An antibody Fv against the ribosomal silencing factor RsfS

The target is RsfS from Deinococcus, a member of a family of proteins that keep the ribosomal subunits from joining. The binder is an antibody Fv, composed of a heavy and a light variable domain.

Target sequence: MNPASQHSAQTVQNQLRAIVDAARERRAEDVVVLDLTDVSSTLEYFIICTASAGLQLNAIQENVRQKAQESGLPRPSVEGPSERWLLLAFGGGIVVHIMTKDARDYYDLEGLWSDARKLEFLEAPRDPEANMTATTQAESAQAE

Starting design: VH: QVQLVQSGAELKKPGSSVKVSCKASGYDFNLYGINWVKQAPGQGLEWIGRIIVIIGAAHYNQDFKDKATLTVDKSTNTAYMELSSLRSEDTAVYYCARLDDMVSTDWGQGTLVTVSS VL: DIQMTQSPSTLSASVGDRVTITCKASENIDEYLSWYQQKPGKAPKLLIYGASSLYTGVPSRFSGSGSGTDFTLTISSLQPDDFATYYCGQYYSSPDTFGQGTKVEVK

Predicted structure:
Amino acid sequence: MNPASQHSAQTVQNQLRAIVDAARERRAEDVVVLDLTDVSSTLEYFIICTASAGLQLNAIQENVRQKAQESGLPRPSVEGPSERWLLLAFGGGIVVHIMTKDARDYYDLEGLWSDARKLEFLEAPRDPEANMTATTQAESAQAE
Amino acid sequence: QVQLVQSGAELKKPGSSVKVSCKASGYDFNLYGINWVKQAPGQGLEWIGRIIVIIGAAHYNQDFKDKATLTVDKSTNTAYMELSSLRSEDTAVYYCARLDDMVSTDWGQGTLVTVSS
Amino acid sequence: DIQMTQSPSTLSASVGDRVTITCKASENIDEYLSWYQQKPGKAPKLLIYGASSLYTGVPSRFSGSGSGTDFTLTISSLQPDDFATYYCGQYYSSPDTFGQGTKVEVK
Repeated sequence: MNPASQHSAQTVQNQLRAIVDAARERRAEDVVVLDLTDVSSTLEYFIICTASAGLQLNAIQENVRQKAQESGLPRPSVEGPSERWLLLAFGGGIVVHIMTKDARDYYDLEGLWSDARKLEFLEAPRDPEANMTATTQAESAQAE
Repeated sequence: QVQLVQSGAELKKPGSSVKVSCKASGYDFNLYGINWVKQAPGQGLEWIGRIIVIIGAAHYNQDFKDKATLTVDKSTNTAYMELSSLRSEDTAVYYCARLDDMVSTDWGQGTLVTVSS
Repeated sequence: DIQMTQSPSTLSASVGDRVTITCKASENIDEYLSWYQQKPGKAPKLLIYGASSLYTGVPSRFSGSGSGTDFTLTISSLQPDDFATYYCGQYYSSPDTFGQGTKVEVK
């Protein structure tokens, strides 16, 4: 397992970026990445984002599953049959939380790990053509 | 057919501790949280805290932060609440409940803890 | 903490009566309010969530209404099985808090 340390560092960054981008492609709001590796022995990263409705929750989770798999993550457990909170649990301590605003405020995962480091993943520079393309994709996915 | 089955009644002396169990069945234990609620004799309901099973994270009512400790054992689908430094005012029925969409939807039968010299 | 105040504390009623119980929050909780029924020696049972949504398996004679700070549980035609204590609870902000209860007893 010698490549594990190189693959874990580079691969995790690529996987986190893929997840964040996939969520944003479906117009998830307030995407936050918590690095729990210094504060938890069993969890590594939380990706937390906000969706406005159940259809959007499902659209986000489908795109995140697809893009995470393409980045090398295994098929996640999809959990939380709640209309307000879906979890995608990938083996190895990466968990994606897709929540409505009210659920996100109530459960307050960010407050529970307020001393965890937040990781920043920059969006692609915005221009009208790129933004309109992304909006059109999101509208088509929701119409399904 | 969600079912939460709690451990039996406890008679404890002041200063001791007790661990109440709450075994879940009929649903995927990992997908939900567990609330814990106190009801002292002849009194209303008081929220102790909640634990989110899949991540093992507990959030406490400030009044219980130094009294209660919430844990889970995913391998046995069991939630636990430990009460420390028991006093007579800790005499109560303690309930666990499945937390579904921020609401306590299914409740255990309750565990009477009696603290008496 | 958000305080929940129920009225009345005790209510005497007969089978067939329309029963109304109120719950007032000390501050706005939107619609994040639940109603529970509890019989002596038994666990609470969820009746209503989201102020007005009937939980699965709960008889349609139960209904909830209100938003903000003022909430009402109504039993349209009281049945023998409905003599119990009723609690409201808010889940708008931590800590979750409950009303002190309303006992509905035989007249």

The site combines a helical stretch bearing D102, A103, Y106, Y107 and L112, strand residues including F46, E79, W85 and L87, and loop residues including P81, S82, R84, D108 and W113. Target residues carry no prefix, while H: and L: mark the binder's heavy and light chains, numbered sequentially and not by an antibody scheme. No experimental measurements are used, so every structure and binding effect described here is a computational prediction. Each trial modifies the best design so far, called the parent.

The first trial makes H:L99A in CDR-H3, and the predicted affinity comes out about even with the parent's. The leucine packs against Y107, whereas the shorter alanine keeps no steady hold on the target. Nearby, H:R50 moves its hydrogen bond from the Y106 backbone to Y107, and H:H59 leaves L112 for Y106. Such rearrangements may offset the lost packing. The parent is retained.

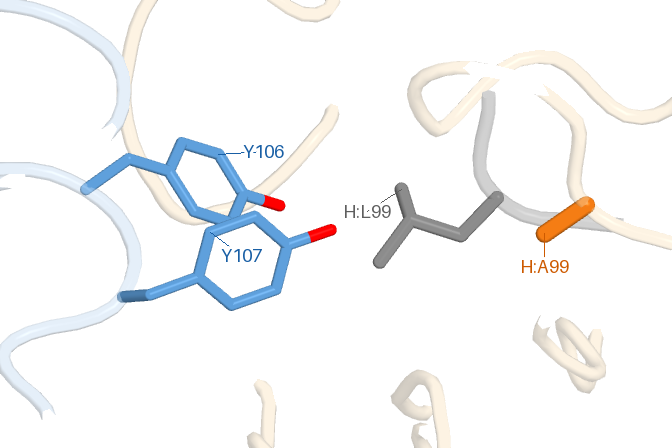
H:L99A is shown with Y106 and Y107, with the old side chain gray, the new one orange and target residues blue, as in all the close-ups. Throughout, dashed lines are the polar contacts of just the one model drawn; the description keeps to bonds found in a majority of the models.

With H:A57G applied in CDR-H2, binding is predicted to be enhanced. The alanine only grazes L112 and W113, and the glycine only grazes L112, but neighbouring H:I55 now packs against L112. Removing the methyl group may give the loop room or freedom to settle against this hydrophobic patch. The variant becomes the parent.

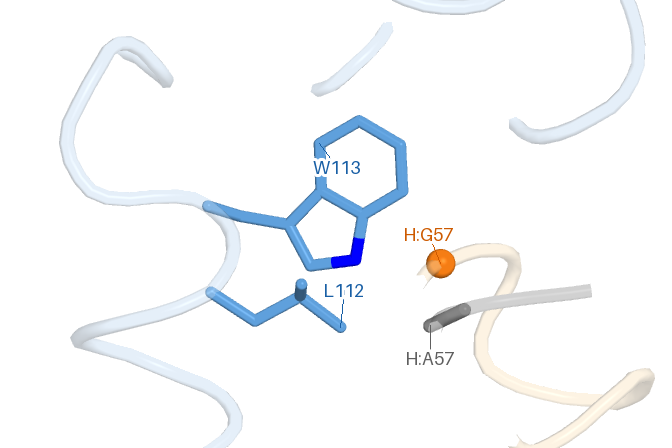
H:A57G is shown with target residues L112 and W113.

For the variant combining H:G33P in CDR-H1 with L:P95L in CDR-L3, the computed strength of binding grows greatly. The glycine has no steady target contact, while the proline lays its ring against Y107. Position L:95 makes no lasting contact as either residue. Elsewhere, H:I54 gains E79, H:I55 trades L112 for W113, and H:H59 forms a hydrogen bond to the D108 backbone, while H:L99 releases Y107 and H:M102 releases R84. A rigid, nonpolar proline is a plausible partner for an aromatic ring, but the gain cannot be assigned to either mutation alone. Both are carried forward.

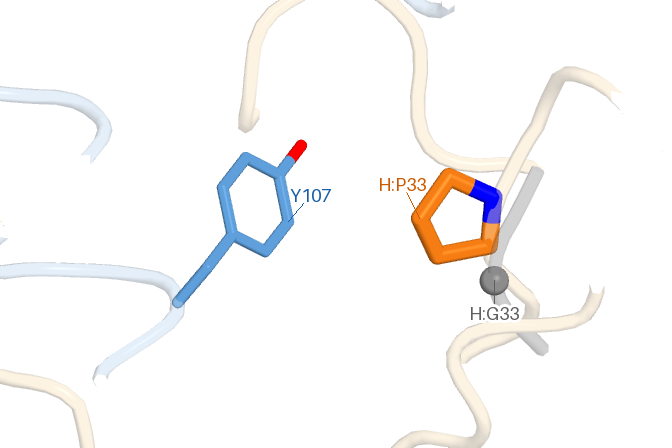
H:G33P is shown with target residue Y107.

The next trial pairs H:A58P in CDR-H2 with L:D96N in CDR-L3, and its predicted affinity falls behind the parent's. The asparagine preserves the aspartate's hydrogen bond and packing with Y106, and the proline, like the alanine, merely brushes L112. The losses lie elsewhere, as H:I52 leaves Y107 and H:H59 loses its hydrogen bonds to the backbone of Y107 and D108. Proline may distort the segment that positions H:H59, although an effect of removing the charge at L:96 cannot be excluded. Neither mutation is kept.

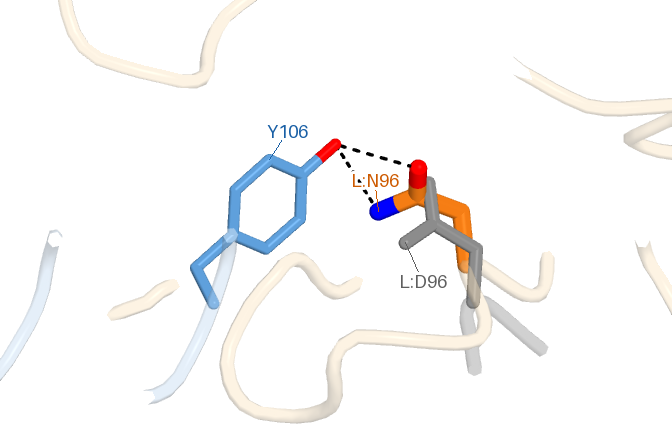
L:D96N is shown with target residue Y106.

With H:D101G in CDR-H3 and L:S93E in CDR-L3, modelled binding is sharply reduced. H:D101 forms a salt bridge with R84 and a hydrogen bond with S82, and packs against both. Glycine gives these up and bonds to Y107 through its backbone, while H:M102 loses its own backbone bond and packing there, though it regains R84. The glutamate at L:93 only skims D105 and Y106. The lost charge pair and a rearranged CDR-H3 are likely causes, but placing an acid near D105 may also contribute. The pair is discarded.

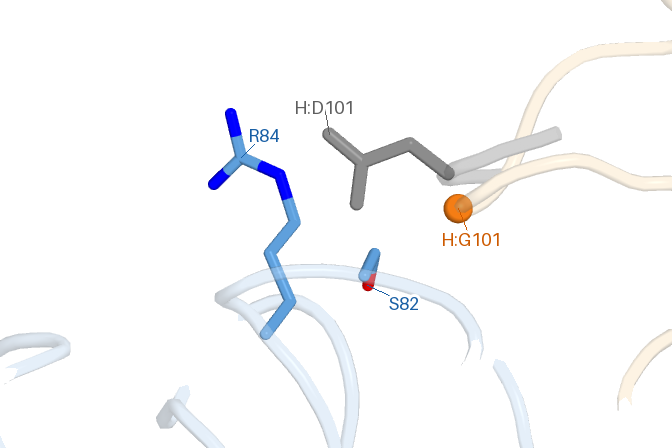
H:D101G is shown with target residues S82 and R84.

For the L:Y32D variant in CDR-L1, the predicted strength of binding shrinks. The tyrosine packs against D102 and forms a hydrogen bond with it, whereas the aspartate has no stable contact. The new side chain is probably too short to cover this surface, and its charge is poorly suited to an acidic partner. The tyrosine stays.

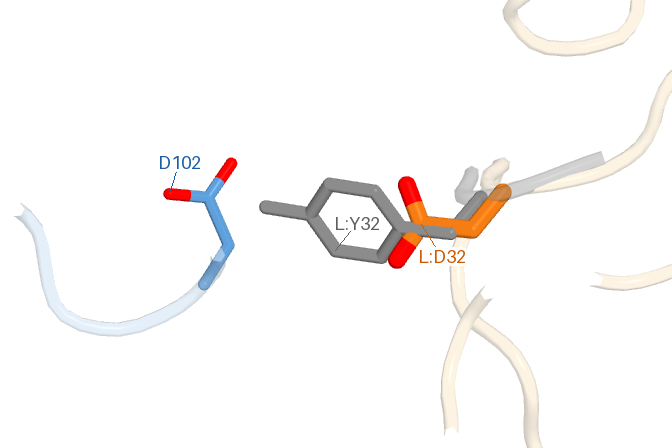
L:Y32D is shown with target residue D102.

The computed affinity of the H:R50Y variant in CDR-H2 comes out far behind the parent's. The arginine forms a hydrogen bond with Y106 and packs against both Y106 and Y107. The tyrosine bonds to the Y107 backbone and packs on that residue, but abandons Y106. H:I52 also loses Y107, and H:H59 loses its backbone partners at Y107 and D108. A stiff ring apparently cannot replace the long, flexible, charged side chain without unsettling its neighbours, and the mutation is dropped.

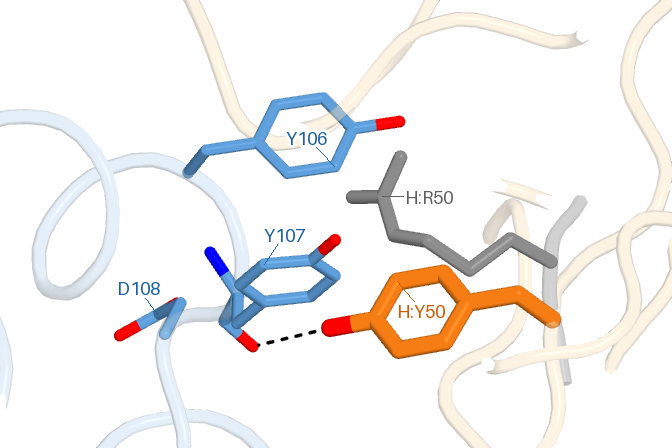
H:R50Y is shown with target residues Y106, Y107 and D108.

With H:Y32H applied in CDR-H1, binding is expected to improve. In the parent this tyrosine makes only marginal contact with P81, and the histidine makes no steady contact at all. The one gain is that H:L99 now packs against Y106. The smaller ring may let the adjacent CDR-H3 sit better, though the contacts do not fully explain the result. This variant becomes the parent.

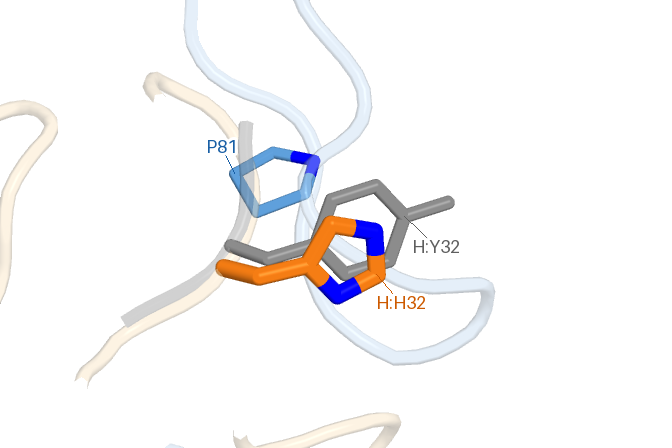
H:Y32H is shown with target residue P81.

For the H:R50N variant, the modelled strength of binding shrinks greatly. Asparagine is polar but scarcely reaches Y106, so the arginine's hydrogen bond and packing both disappear. H:H59 gains packing on Y107 but loses its hold on D108. Since tyrosine and asparagine each give up Y106 and disturb H:H59, the position seems to need arginine's reach and perhaps its charge, and hydrogen-bonding ability alone is insufficient. The parent is unchanged.

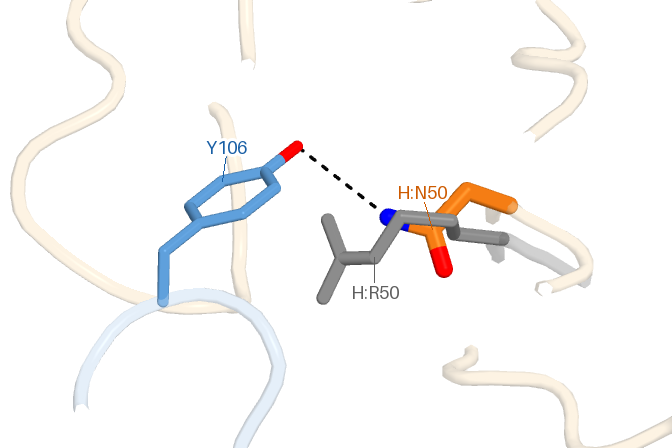
H:R50N is shown with target residue Y106.

The predicted affinity of the L:Y91F variant in CDR-L3 comes out roughly level with the parent's. Phenylalanine packs against Y106 as the tyrosine does, which suggests that the ring supplies the contact and the hydroxyl adds little. With no clear advantage, the mutation is not adopted.

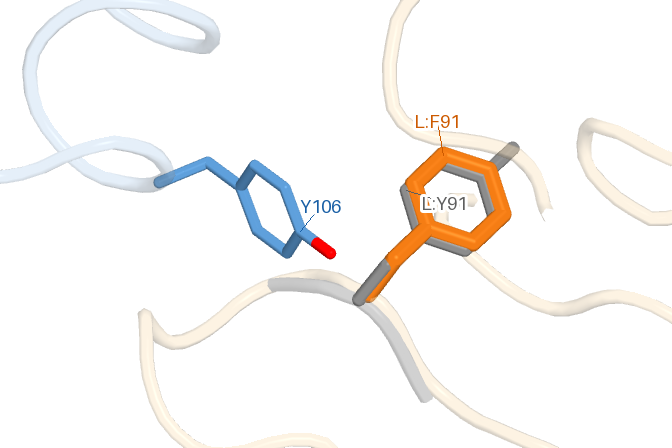
L:Y91F is shown with target residue Y106.

With L:Y32F applied, computed binding is essentially maintained. The hydrogen bond to D102 disappears, but the ring still packs against that residue. Read alongside L:Y32D, this suggests that an uncharged ring matters more here than the hydrogen bond. The parent again stands.

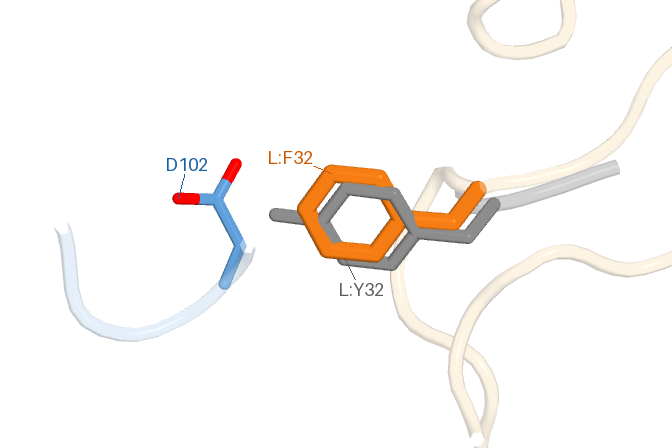
L:Y32F is shown with target residue D102.

For the H:D101S variant, the predicted strength of binding declines. Serine loses the salt bridge with R84 and lies only loosely against S82, R84 and Y107, and new packing of H:R50 on Y107 does not make up the difference. Because this mutation is made alone, it shows that the aspartate itself contributes, most likely by pairing its charge with R84. The aspartate is kept.

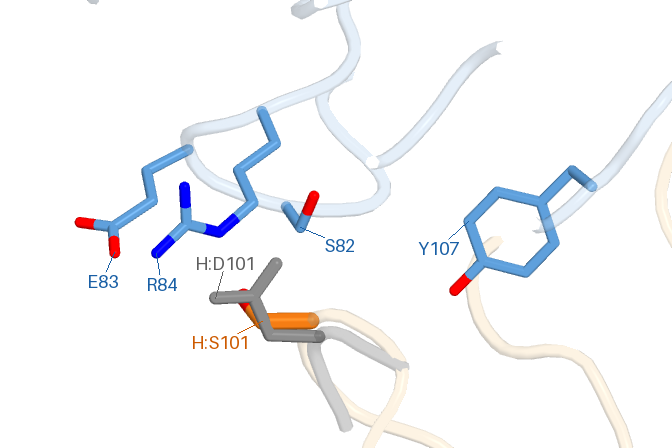
H:D101S is shown with target residues S82, E83, R84 and Y107.

The variant carrying H:D101G and H:M102F comes out far behind the parent in predicted affinity. Glycine again exchanges the R84 salt bridge for a backbone hydrogen bond to Y107. Phenylalanine covers the same residues as the methionine, namely R84, D102, A103, Y106 and Y107, but lacks its backbone bond to Y107, and H:H59 loses its bond to D108. The bond from H:102 also vanishes in the earlier glycine variant, where methionine is present, so the phenylalanine cannot be singled out. Neither mutation is carried forward.

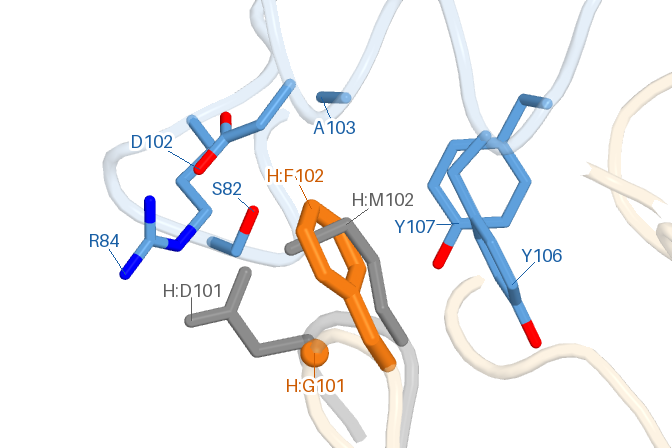
H:M102F and H:D101G are shown with target residues S82, R84, D102, A103, Y106 and Y107.

With L:Y92H and L:D96L applied together in CDR-L3, binding is predicted to be reduced. Position L:92 goes from a glancing contact with Y106 to no steady one. The leucine at L:96 loses both the hydrogen bond and the packing that aspartate makes with Y106, and H:I55 slips off L109. Removing a polar partner of Y106 is the more evident cost, though the two mutations are not separated. The parent is retained.

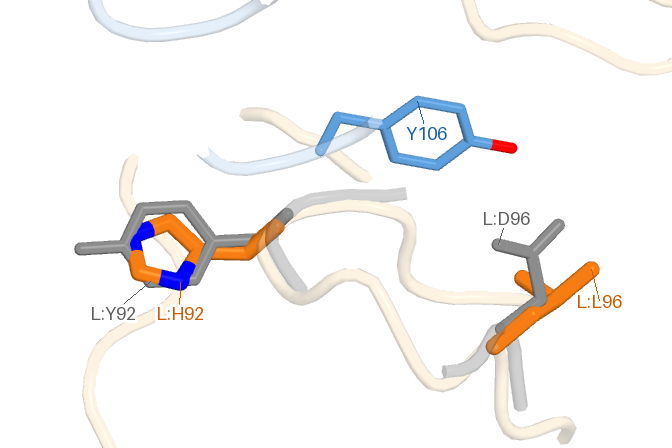
L:D96L and L:Y92H are shown with target residue Y106.

The best design overall is therefore the parent established by H:Y32H, which also carries H:A57G, H:G33P and L:P95L. It is predicted to bind far better than the starting design, and its interface is modelled with confidence.

Final design: VH: QVQLVQSGAELKKPGSSVKVSCKASGYDFNLHPINWVKQAPGQGLEWIGRIIVIIGGAHYNQDFKDKATLTVDKSTNTAYMELSSLRSEDTAVYYCARLDDMVSTDWGQGTLVTVSS VL: DIQMTQSPSTLSASVGDRVTITCKASENIDEYLSWYQQKPGKAPKLLIYGASSLYTGVPSRFSGSGSGTDFTLTISSLQPDDFATYYCGQYYSSLDTFGQGTKVEVK

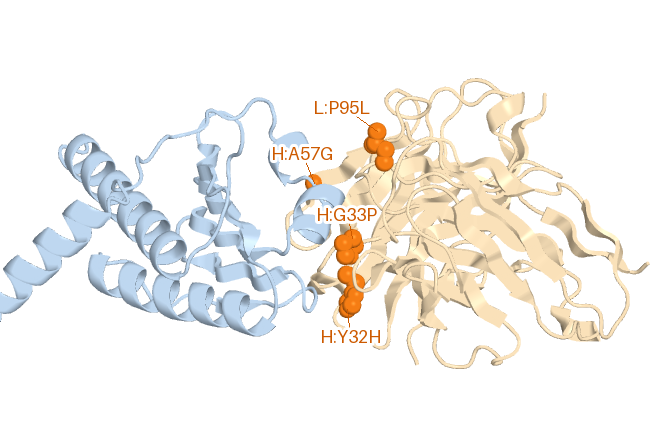
The final complex is shown with the target pale blue, the binder pale orange and the side chains that differ from the start as orange spheres.

The predictions favor a binder that surrounds Y106 and Y107. Y106 takes hydrogen bonds from a long arginine at H:50 and a polar residue at L:96, with packing from H:L99 and an aromatic ring at L:91. Y107 is covered by H:P33, H:I52 and H:M102, and H:H59 bonds to the backbone of Y107 and D108. Around this centre, the models favor an acid at H:101 facing R84 and an aromatic ring at L:32 against D102, while H:I54 and H:I55 cover the hydrophobic surface of W85, L87, F46 and L109. At the margins they prefer glycine at H:57 and histidine at H:32, and the hydroxyls at L:32 and L:91 appear dispensable. They disfavor tyrosine or asparagine at H:50, small neutral residues at H:101 and an acid at L:32. Proline at H:58 and leucine at L:96 also warrant caution, although each is tested only alongside another mutation.